# Designing a nanobody against ribosomal silencing factor RsfS

The target is ribosomal silencing factor RsfS from Fibrobacterota: MKNTAEKPLGGKELVDVVVKSAQEKLAEEIVVIDISELHGTADWFIICQGDNTVHNSAIAGGIVGSTKELGTRPWREEGSEEGRWVLIDYSDVVVHIMLPELRTYYDLEELWSKGKRTDIPGASS

The starting nanobody, numbered sequentially along its chain: QLQLVESGGGLVQAGGSMRLSCAASRNVSDFLVGWHRQAPGKQRELVAKIYLEVISYADSVKGRFTISRDNTKNTVYLQMNSLKVEDTAVYYCAALDLSRPAEYWGQGTQVTVSS

Predicted structure:
Amino acid sequence: MKNTAEKPLGGKELVDVVVKSAQEKLAEEIVVIDISELHGTADWFIICQGDNTVHNSAIAGGIVGSTKELGTRPWREEGSEEGRWVLIDYSDVVVHIMLPELRTYYDLEELWSKGKRTDIPGASS
Amino acid sequence: QLQLVESGGGLVQAGGSMRLSCAASRNVSDFLVGWHRQAPGKQRELVAKIYLEVISYADSVKGRFTISRDNTKNTVYLQMNSLKVEDTAVYYCAALDLSRPAEYWGQGTQVTVSS
């Protein structure tokens, strides 16, 4: 019998928890990109945005809190105190939470345009 | 902890060419490096970017500008051909460390295109 209490989240299961947590914190424009066939160490990129820096910090806290309750902690979290651009790195899953103007200016999705993109509807759509 | 220095700007006739260089104080091969420009009274515009093997251009410069990189020299270039008076601006090199994330900016180099 598999004991999930001893196995941290990974792969698509981790992606699903991250997305659900972001939706619960009202993140907008949530995009999931499967980059497992591209170079690099990550398999998944998740990009979303809040309205402002405080909202981005809350989204980050929600994600980290939810995955921690399920036995999974990020290897690294950057930018959560400032909230302009937050990185949460779970190694195989990397999460970007950005202010809308930064996201538009840099257009990170274009960098991974060869990945398999899924657009996630908002919590109340 | 990352310094960027632009060079190669100056005065050029419309229709001419110019090459800008951006020298980095250390390796930027895994950074998103971009050329931005700002004309007087206008908002700053990202005109070209390179990240790993992905290159992108603003519509206003496609087919005329080419970004390239020499990682052995920690240098990123912008080749500007068929220059127009509208290309007159201060050009900035910027590097974005996506893993922090953090932005690092050069001081800019003036490009003036005369008719």
């Amino acid at each position: 019998m598999k004991n999930t209490a001893e196995k941290p989240l990974g792969g698509k299961e981790l992606v699903d928890v991250v997305v659900k947590s972001a939706q619960e914190k009202l993140a907008e424009e949530i995009v999931v990109i499967d980059i497992s066939e591209l170079h690099g160490t990550a398999d998944w990129f998740i990009i979303c945005q809040g309205d402002n820096t405080v909202h981005n910090s809350a989204i980050a806290g929600g994600i980290v809190g939810s995955t921690k309750e399920l036995g999974t902690r990020p290897w690294r979290e950057e930018g959560s105190e400032e909230g302009r651009w937050v990185l949460i790195d779970y190694s195989d899953v990397v999460v970007h939470i950005m202010l809308p103007e930064l996201r538009t200016y840099y257009d990170l999705e274009e960098l991974w345009s060869k990945g398999k993109r899924t657009d996630i509807p908002g919590a109340s759509s | 902890q990352l310094q960027l220095v632009e060079s190669g700007g100056g005065l050029v006739q419309a229709g001419g060419s110019m090459r800008l260089s951006c020298a980095a104080s250390r390796n930027v091969s895994d950074f998103l490096v971009g050329w931005h420009r700002q004309a007087p009274g206008k908002q700053r515009e990202l005109v070209a970017k390179i990240y790993l093997e992905v290159i992108s251009y603003a519509d206003s410069v496609k087919g005329r500008f080419t970004i390239s990189r020499d990682n052995t020299k920690n240098t990123v270039y912008l080749q500007m051909n068929s220059l127009k008076v509208e290309d007159t601006a201060v050009y900035y090199c910027a590097a974005l460390d996506l893993s922090r994330p953090a932005e690092y900016w050069g001081q800019g180099t003036q490009v003036t295109v005369s008719s």

All structures and binding changes here are computed from a prediction of each variant's interface, not measured.

Step 1. The mutation S56K, in CDR2, gives a poorer predicted binder than the starting design. The nanobody's S56 hydrogen bonds to E110 on a target helix. Lysine lies against that glutamate and forms a salt bridge with it, but the nanobody's K49 loses its own salt bridge to the same residue. The new charge seems to compete with an existing pairing instead of adding to it. The starting design remains the incumbent, the best design so far and the base for the next mutation.

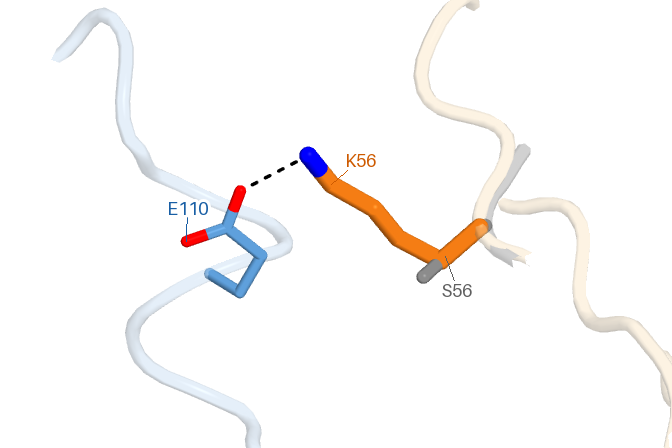
S56K beside target E110, with the old side chain in gray, the new one in orange and the target in blue. Only one of the repeated predictions is pictured each time, with dashes for its possible hydrogen bonds; the text follows the consensus of the predictions, so the two can differ.

Step 2. Y51F/E103I changes CDR2 and CDR3 together, and predicted binding is far weaker. In the incumbent, Y51 rests against target L111 and W112, while E103 lies against target Y106 and hydrogen bonds to it. Phenylalanine keeps the ring at 51 but drops the hydroxyl, and isoleucine replaces the carboxylate at 103 with hydrocarbon. The variant cannot be placed reliably on the target, so its contacts are unknown, and the loss cannot be assigned to either mutation. Both are discarded.

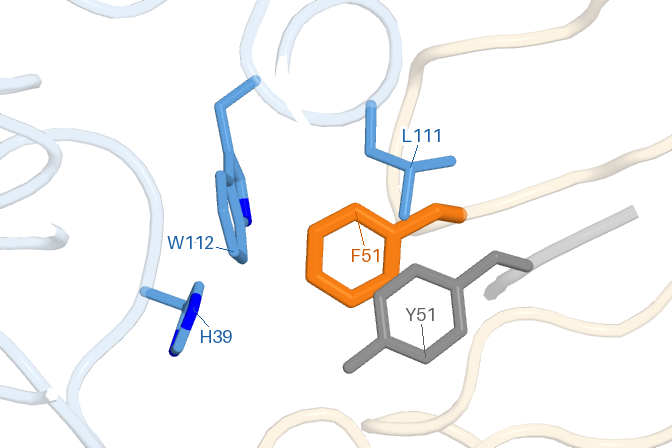
Y51F with target H39, L111 and W112.

Step 3. With E103W alone, predicted affinity decreases sharply. Tryptophan could in principle stack against target Y106, but it is much bulkier than glutamate and cannot accept a hydrogen bond from the tyrosine hydroxyl as a carboxylate does. The prediction yields no trustworthy arrangement of the complex. Either the added bulk or the missing acid could be responsible, and the nanobody keeps E103.

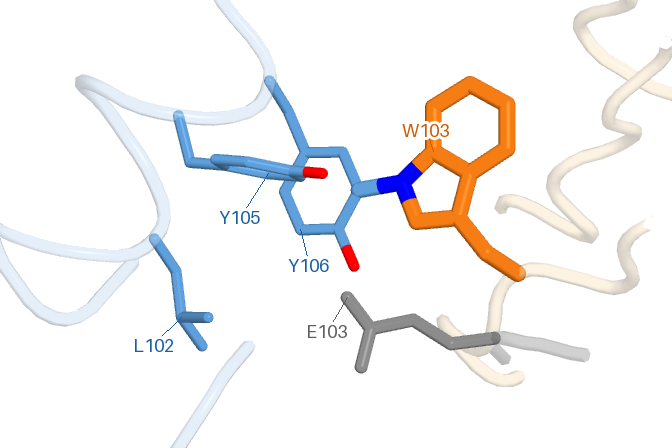
E103W with target L102, Y105 and Y106.

Step 4. L32M/E103V underperforms the incumbent by a wide margin in silico. L32, in CDR1, normally makes a hydrophobic contact with target L111. Methionine is a longer, more flexible substitute there, while valine at 103 is short and has no polar group to offer target Y106. With no dependable model of the bound variant, and two mutations made at once, the effect of methionine itself stays unknown. Neither is kept.

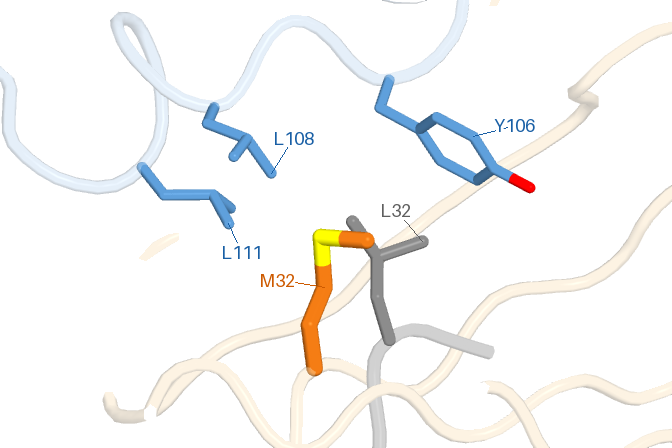
L32M with target Y106, L108 and L111.

Step 5. The CDR3 pair S99D/E103T is computed to be highly unfavorable. The incumbent's S99 only grazes target R76, E78 and L87, so an aspartate there would sit near charges of both signs. Threonine at 103 can form hydrogen bonds, but it is neutral and shorter than the glutamate that reaches target Y106. These are only possible explanations, since the variant's position on the target is uncertain. The incumbent stands.

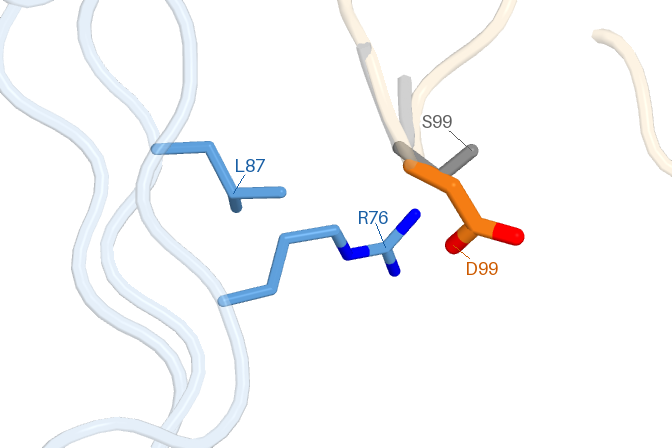
S99D with target R76 and L87, the variant superimposed on the earlier design's pose.

Step 6. E103L, on its own, makes a much poorer predicted binder. Leucine is close to glutamate in size but cannot hydrogen bond to target Y106 through its side chain, and again no reliable complex emerges. Excess bulk therefore looks insufficient to explain the results at this position. Every replacement so far removes the carboxylate, which suggests that its charge or its hydrogen bonding is what matters. E103 stays.

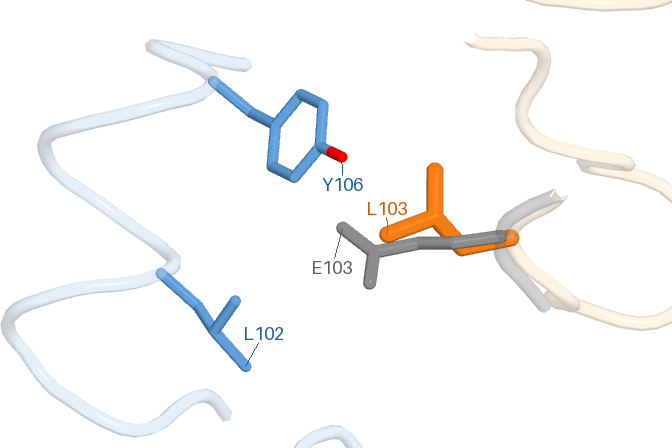
L103 from the E103L variant, overlaid on the earlier design's pose, with target L102 and Y106.

Step 7. L52R, in CDR2, increases predicted affinity. Neither the old leucine nor the new arginine holds a consistent contact with the target at this stage. The differences appear elsewhere: the nanobody's K49 gains a hydrogen bond to the backbone of target D107, and its L98 loses contact with target L108. Arginine may suit a position outside the packed interface better than a greasy leucine does, but the contacts do not clearly explain the gain. The L52R variant becomes the incumbent.

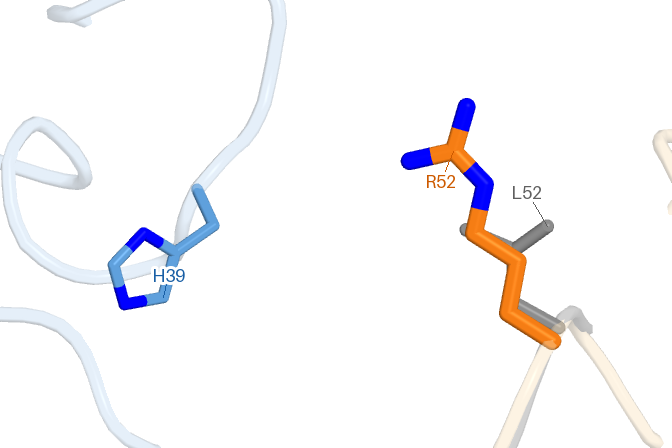
L52R with target H39.

Step 8. Predicted binding is weaker with L98F, in CDR3. The incumbent's leucine leans on target W85, whereas phenylalanine spreads across target W85, H96, L108, L111 and W112. The nanobody's P101 also comes to touch target E78. A broader footprint is not necessarily a better fit: the rigid ring may crowd this largely hydrophobic patch or shift the loop, although the contacts alone do not show why it loses. Leucine is retained.

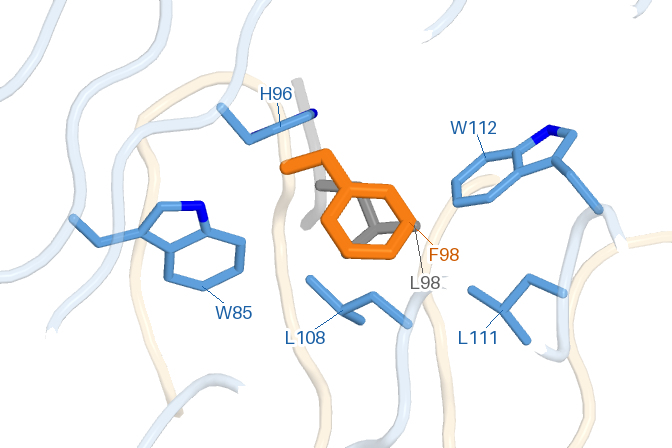
L98F among target W85, H96, L108, L111 and W112.

Step 9. P101A, also in CDR3, greatly outperforms the incumbent in silico. Proline sits against W85 and L87 on a target strand. The smaller alanine keeps only the W85 contact, and the nanobody's L98 regains its packing against target L108. Proline's ring restricts the backbone, so a plausible reading is that removing it lets the loop settle more comfortably around target W85. P101A is carried forward alongside L52R.

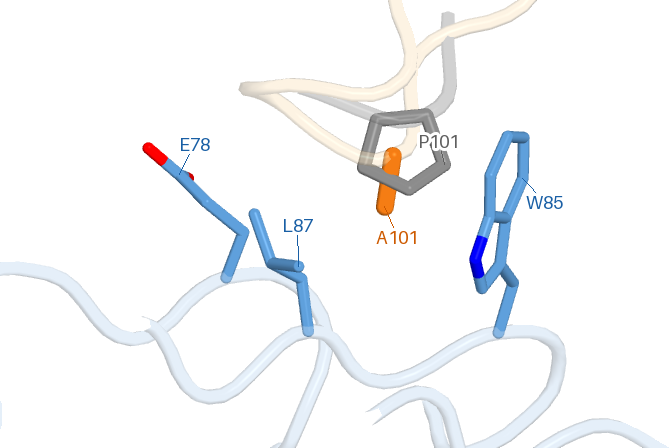
P101A with target E78, W85 and L87.

Step 10. Y51D, in CDR2, is computed to be strongly unfavorable. The tyrosine packs against target L111, while the short aspartate makes only glancing contact with L111 and W112. The salt bridge between the nanobody's K49 and target E110 disappears too. An acid is probably a poor partner for this hydrophobic stretch of helix, and it may also disturb the charge pair next door. The mutation is dropped.

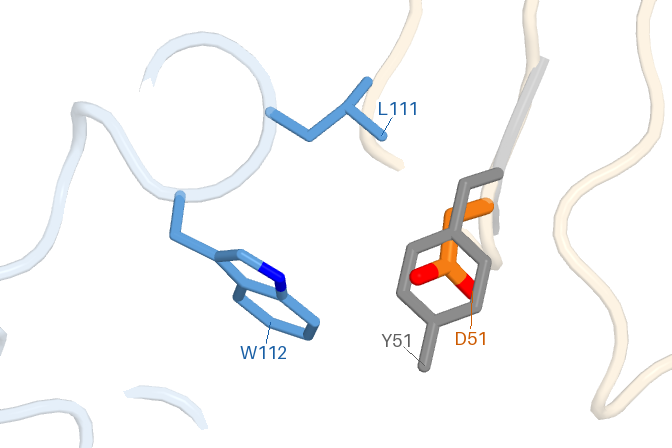
Y51D with target L111 and W112.

Step 11. Y51I puts a branched hydrocarbon at the same position, and predicted affinity decreases steeply. Isoleucine still touches target L111, as tyrosine does, so the contacts offer no direct explanation. Together with the aspartate result, this suggests that position 51 needs more than hydrophobicity, perhaps the reach, flat face or hydroxyl of tyrosine. The incumbent keeps Y51.

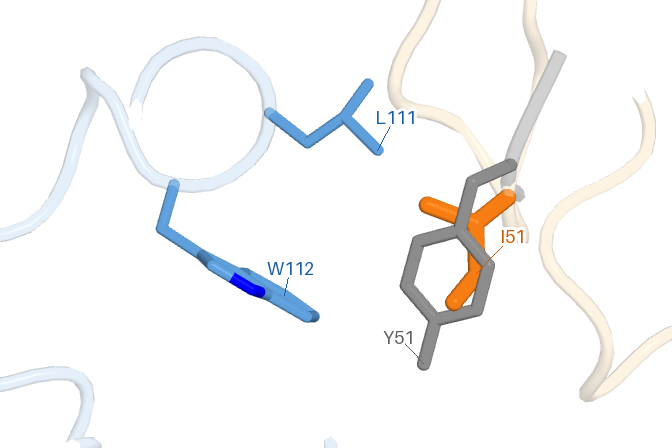
Y51I with target L111 and W112.

Step 12. L96M, in CDR3, yields a far poorer predicted binder. Leucine nestles against target W85 and Y106, and methionine reaches the same partners, while the nanobody's framework residue H36 gains contact with target Y106. Nothing in that pattern accounts for so large a loss. One possibility is that the branched leucine fits against the aromatic rings more snugly than a flexible, unbranched chain can. L96 remains.

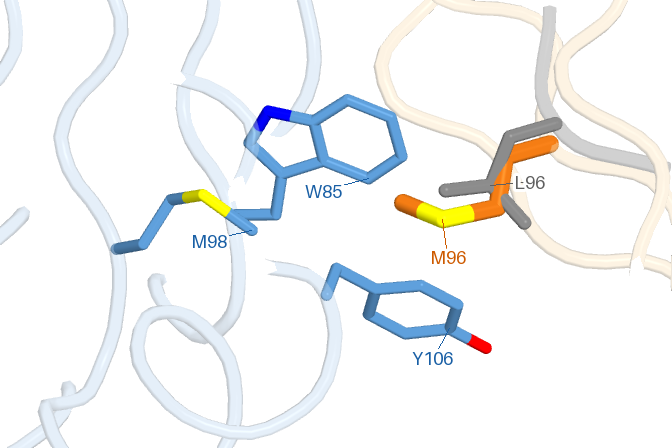
L96M with target W85, M98 and Y106.

Step 13. With L98I/A101F in CDR3, predicted binding is much weaker. Isoleucine at 98 holds on to target W85 but loses target L108, and phenylalanine at 101 adds target R84 to the W85 contact that alanine makes. The effects extend to CDR2. There K49 now lies against target L111, having lost its salt bridge to target E110 and its hydrogen bond to the target's D107 backbone, and S56 no longer hydrogen bonds to E110. Reshaping CDR3 may shift the whole nanobody, though the two mutations cannot be judged separately. Both are set aside.

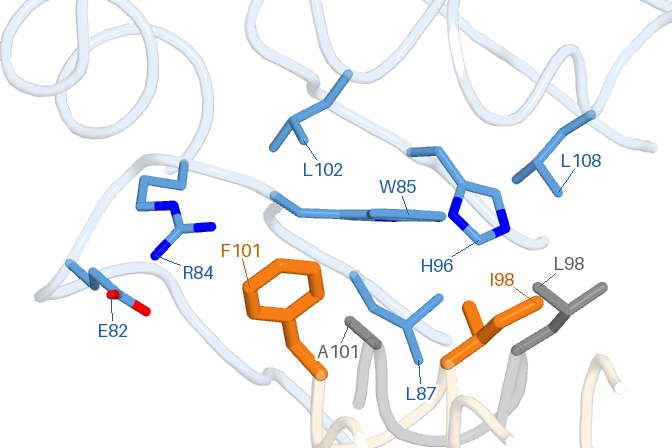
L98I/A101F with target E82, R84, W85, L87, H96, L102 and L108.

Step 14. L96D underperforms severely in silico. It replaces the leucine that lies against target W85 and Y106 with a short, charged side chain, and the prediction no longer settles on a credible binding mode. Holding a carboxylate against those rings would probably cost it its surrounding water while also giving up hydrophobic packing. The incumbent is unchanged.

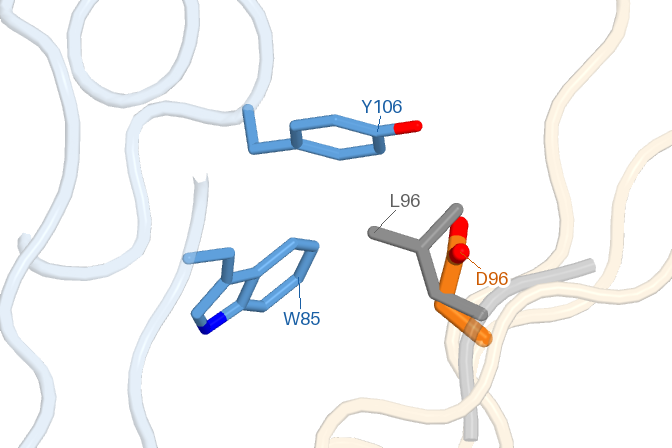
L96D with target W85 and Y106.

Step 15. V54T, in CDR2, is computed to be unfavorable. Threonine has nearly the shape of valine, with a hydroxyl in place of a methyl group. Valine packs against target L111, but threonine only brushes it. Because size hardly changes, the likely cause is the added polarity next to a leucine side chain that cannot return a hydrogen bond. V54 is kept.

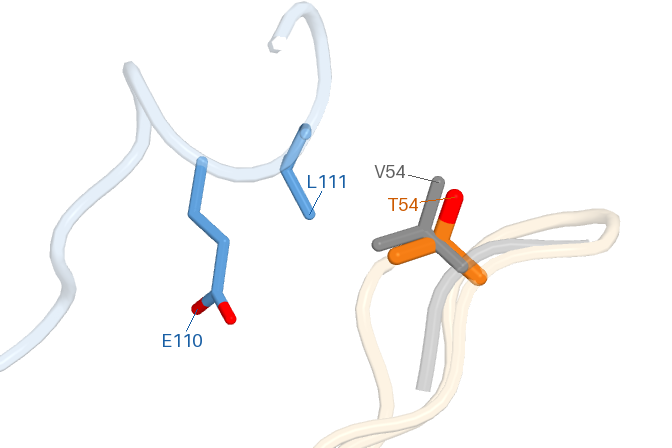
V54T with target E110 and L111.

Step 16. R100D reverses a charge in CDR3, and predicted affinity decreases greatly. The incumbent's R100 forms a salt bridge with target E78 and lies against target R76, even though both arginines are positive. Aspartate might seem a natural partner for R76, yet it scarcely reaches target R76, E78 or L87. The long arginine apparently earns more from its salt bridge and packing than it pays in repulsion, and it stays.

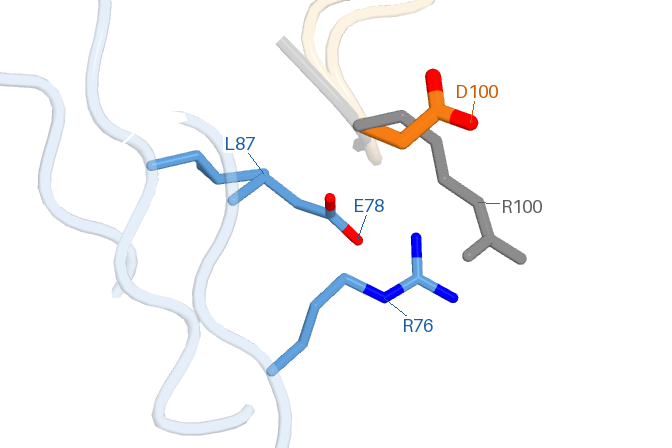
R100D with target R76, E78 and L87.

Step 17. E53D/S56T makes two conservative changes in CDR2 and is a better predicted binder. Position 53 has no lasting target contact with either acid. Threonine at 56 preserves serine's hydrogen bond to target E110 and, with its extra methyl group, also packs against that residue. Farther away, the nanobody's framework W105 gains packing with target Y105 and Y106 and a hydrogen bond to Y106. In exchange, its L46 leaves target Y105, its V54 leaves target L111, and its K49 loses the hydrogen bond to the target's D107 backbone. The gain may come from the threonine contact or from this wider resettling, and neither mutation is tested alone. Both enter the new incumbent.

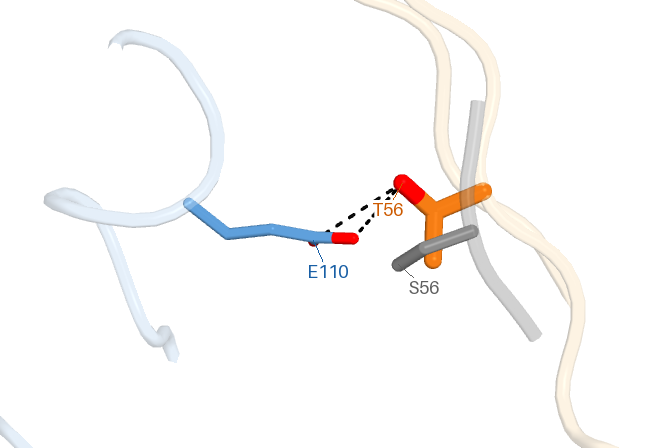
S56T with target E110.

Step 18. T56R/L96G alters CDR2 and CDR3, and predicted binding is weaker. Arginine at 56 gives up threonine's hold on target E110 without finding another stable partner. Glycine at 96, with no side chain, loses target W85 and only skims target Y106. The nanobody's L32 moves from target L111 to target Y105 and Y106, while its K49 switches its backbone partner from target Y106 to Y105 and loses the E110 salt bridge. The nanobody seems to slide into a less favorable position, to which either mutation could contribute. Neither is adopted.

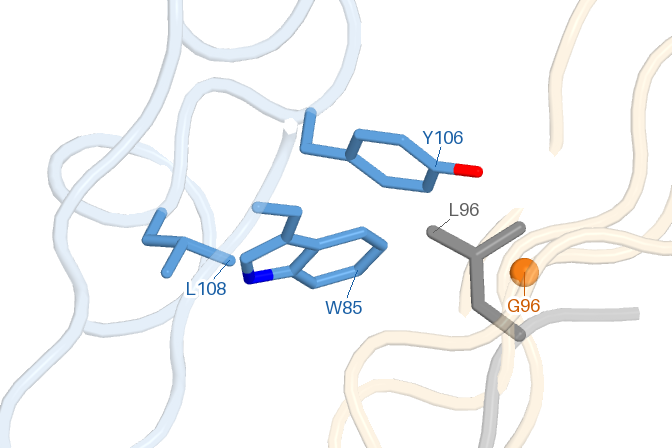
L96G with target W85, Y106 and L108.

The best design overall is the incumbent from step 17, carrying L52R/E53D/S56T/P101A: QLQLVESGGGLVQAGGSMRLSCAASRNVSDFLVGWHRQAPGKQRELVAKIYRDVITYADSVKGRFTISRDNTKNTVYLQMNSLKVEDTAVYYCAALDLSRAAEYWGQGTQVTVSS

Its predicted binding is far stronger than that of the starting nanobody, and its interface is modelled with confidence.

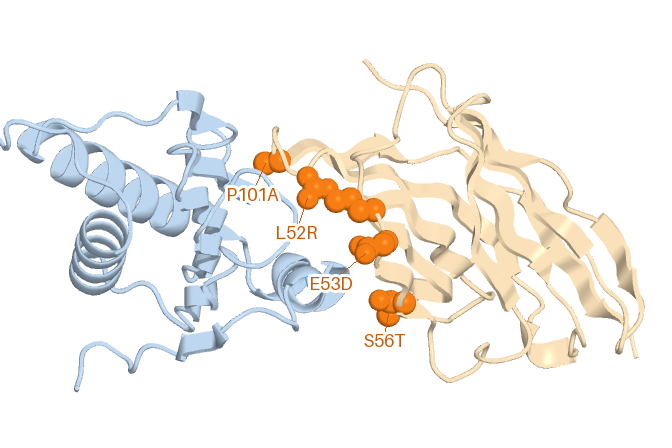
The whole final complex, with the target in pale blue, the nanobody in pale orange and the side chains that differ from the start as orange spheres.

On this target, the predictions favor closely fitted hydrophobic side chains against W85, Y106, L108, L111 and W112. From the nanobody's CDR3, L96 covers target W85 and Y106, and L98 covers target W85 and L108. Leucine is preferred at both positions, even over methionine at 96 or the wider-reaching phenylalanine at 98. Alanine in place of proline at 101, also against target W85, brings the largest predicted gain. On the helix side, the nanobody's Y51 meets target L111 and W112, with its L32 also on L111, and tyrosine is strongly preferred to isoleucine or aspartate.

Around that core, the predictions favor specific polar partners. The nanobody's E103 hydrogen bonds to target Y106 and, in the final model, forms a salt bridge with target R84, and every variant lacking it is a far poorer predicted binder. Its R100 pairs with target E78, and its K49 pairs with target E110, supported by a small hydroxyl-bearing residue at 56. Arginine is favored over leucine at 52, and in the final model it hydrogen bonds to the backbone of target H39. The framework contributes as well, with the nanobody's H36 and W105 engaging target Y105 and Y106, although neither position is varied.

The predictions argue against removing the nanobody's acid at 103, reversing the charge at 100, placing a long basic residue at 56, putting an acid at 51 or 96, or making 54 polar. They also give no reward for extra contacts as such. The favored design keeps its salt bridges and fits the target's hydrophobic surface without added bulk in CDR3.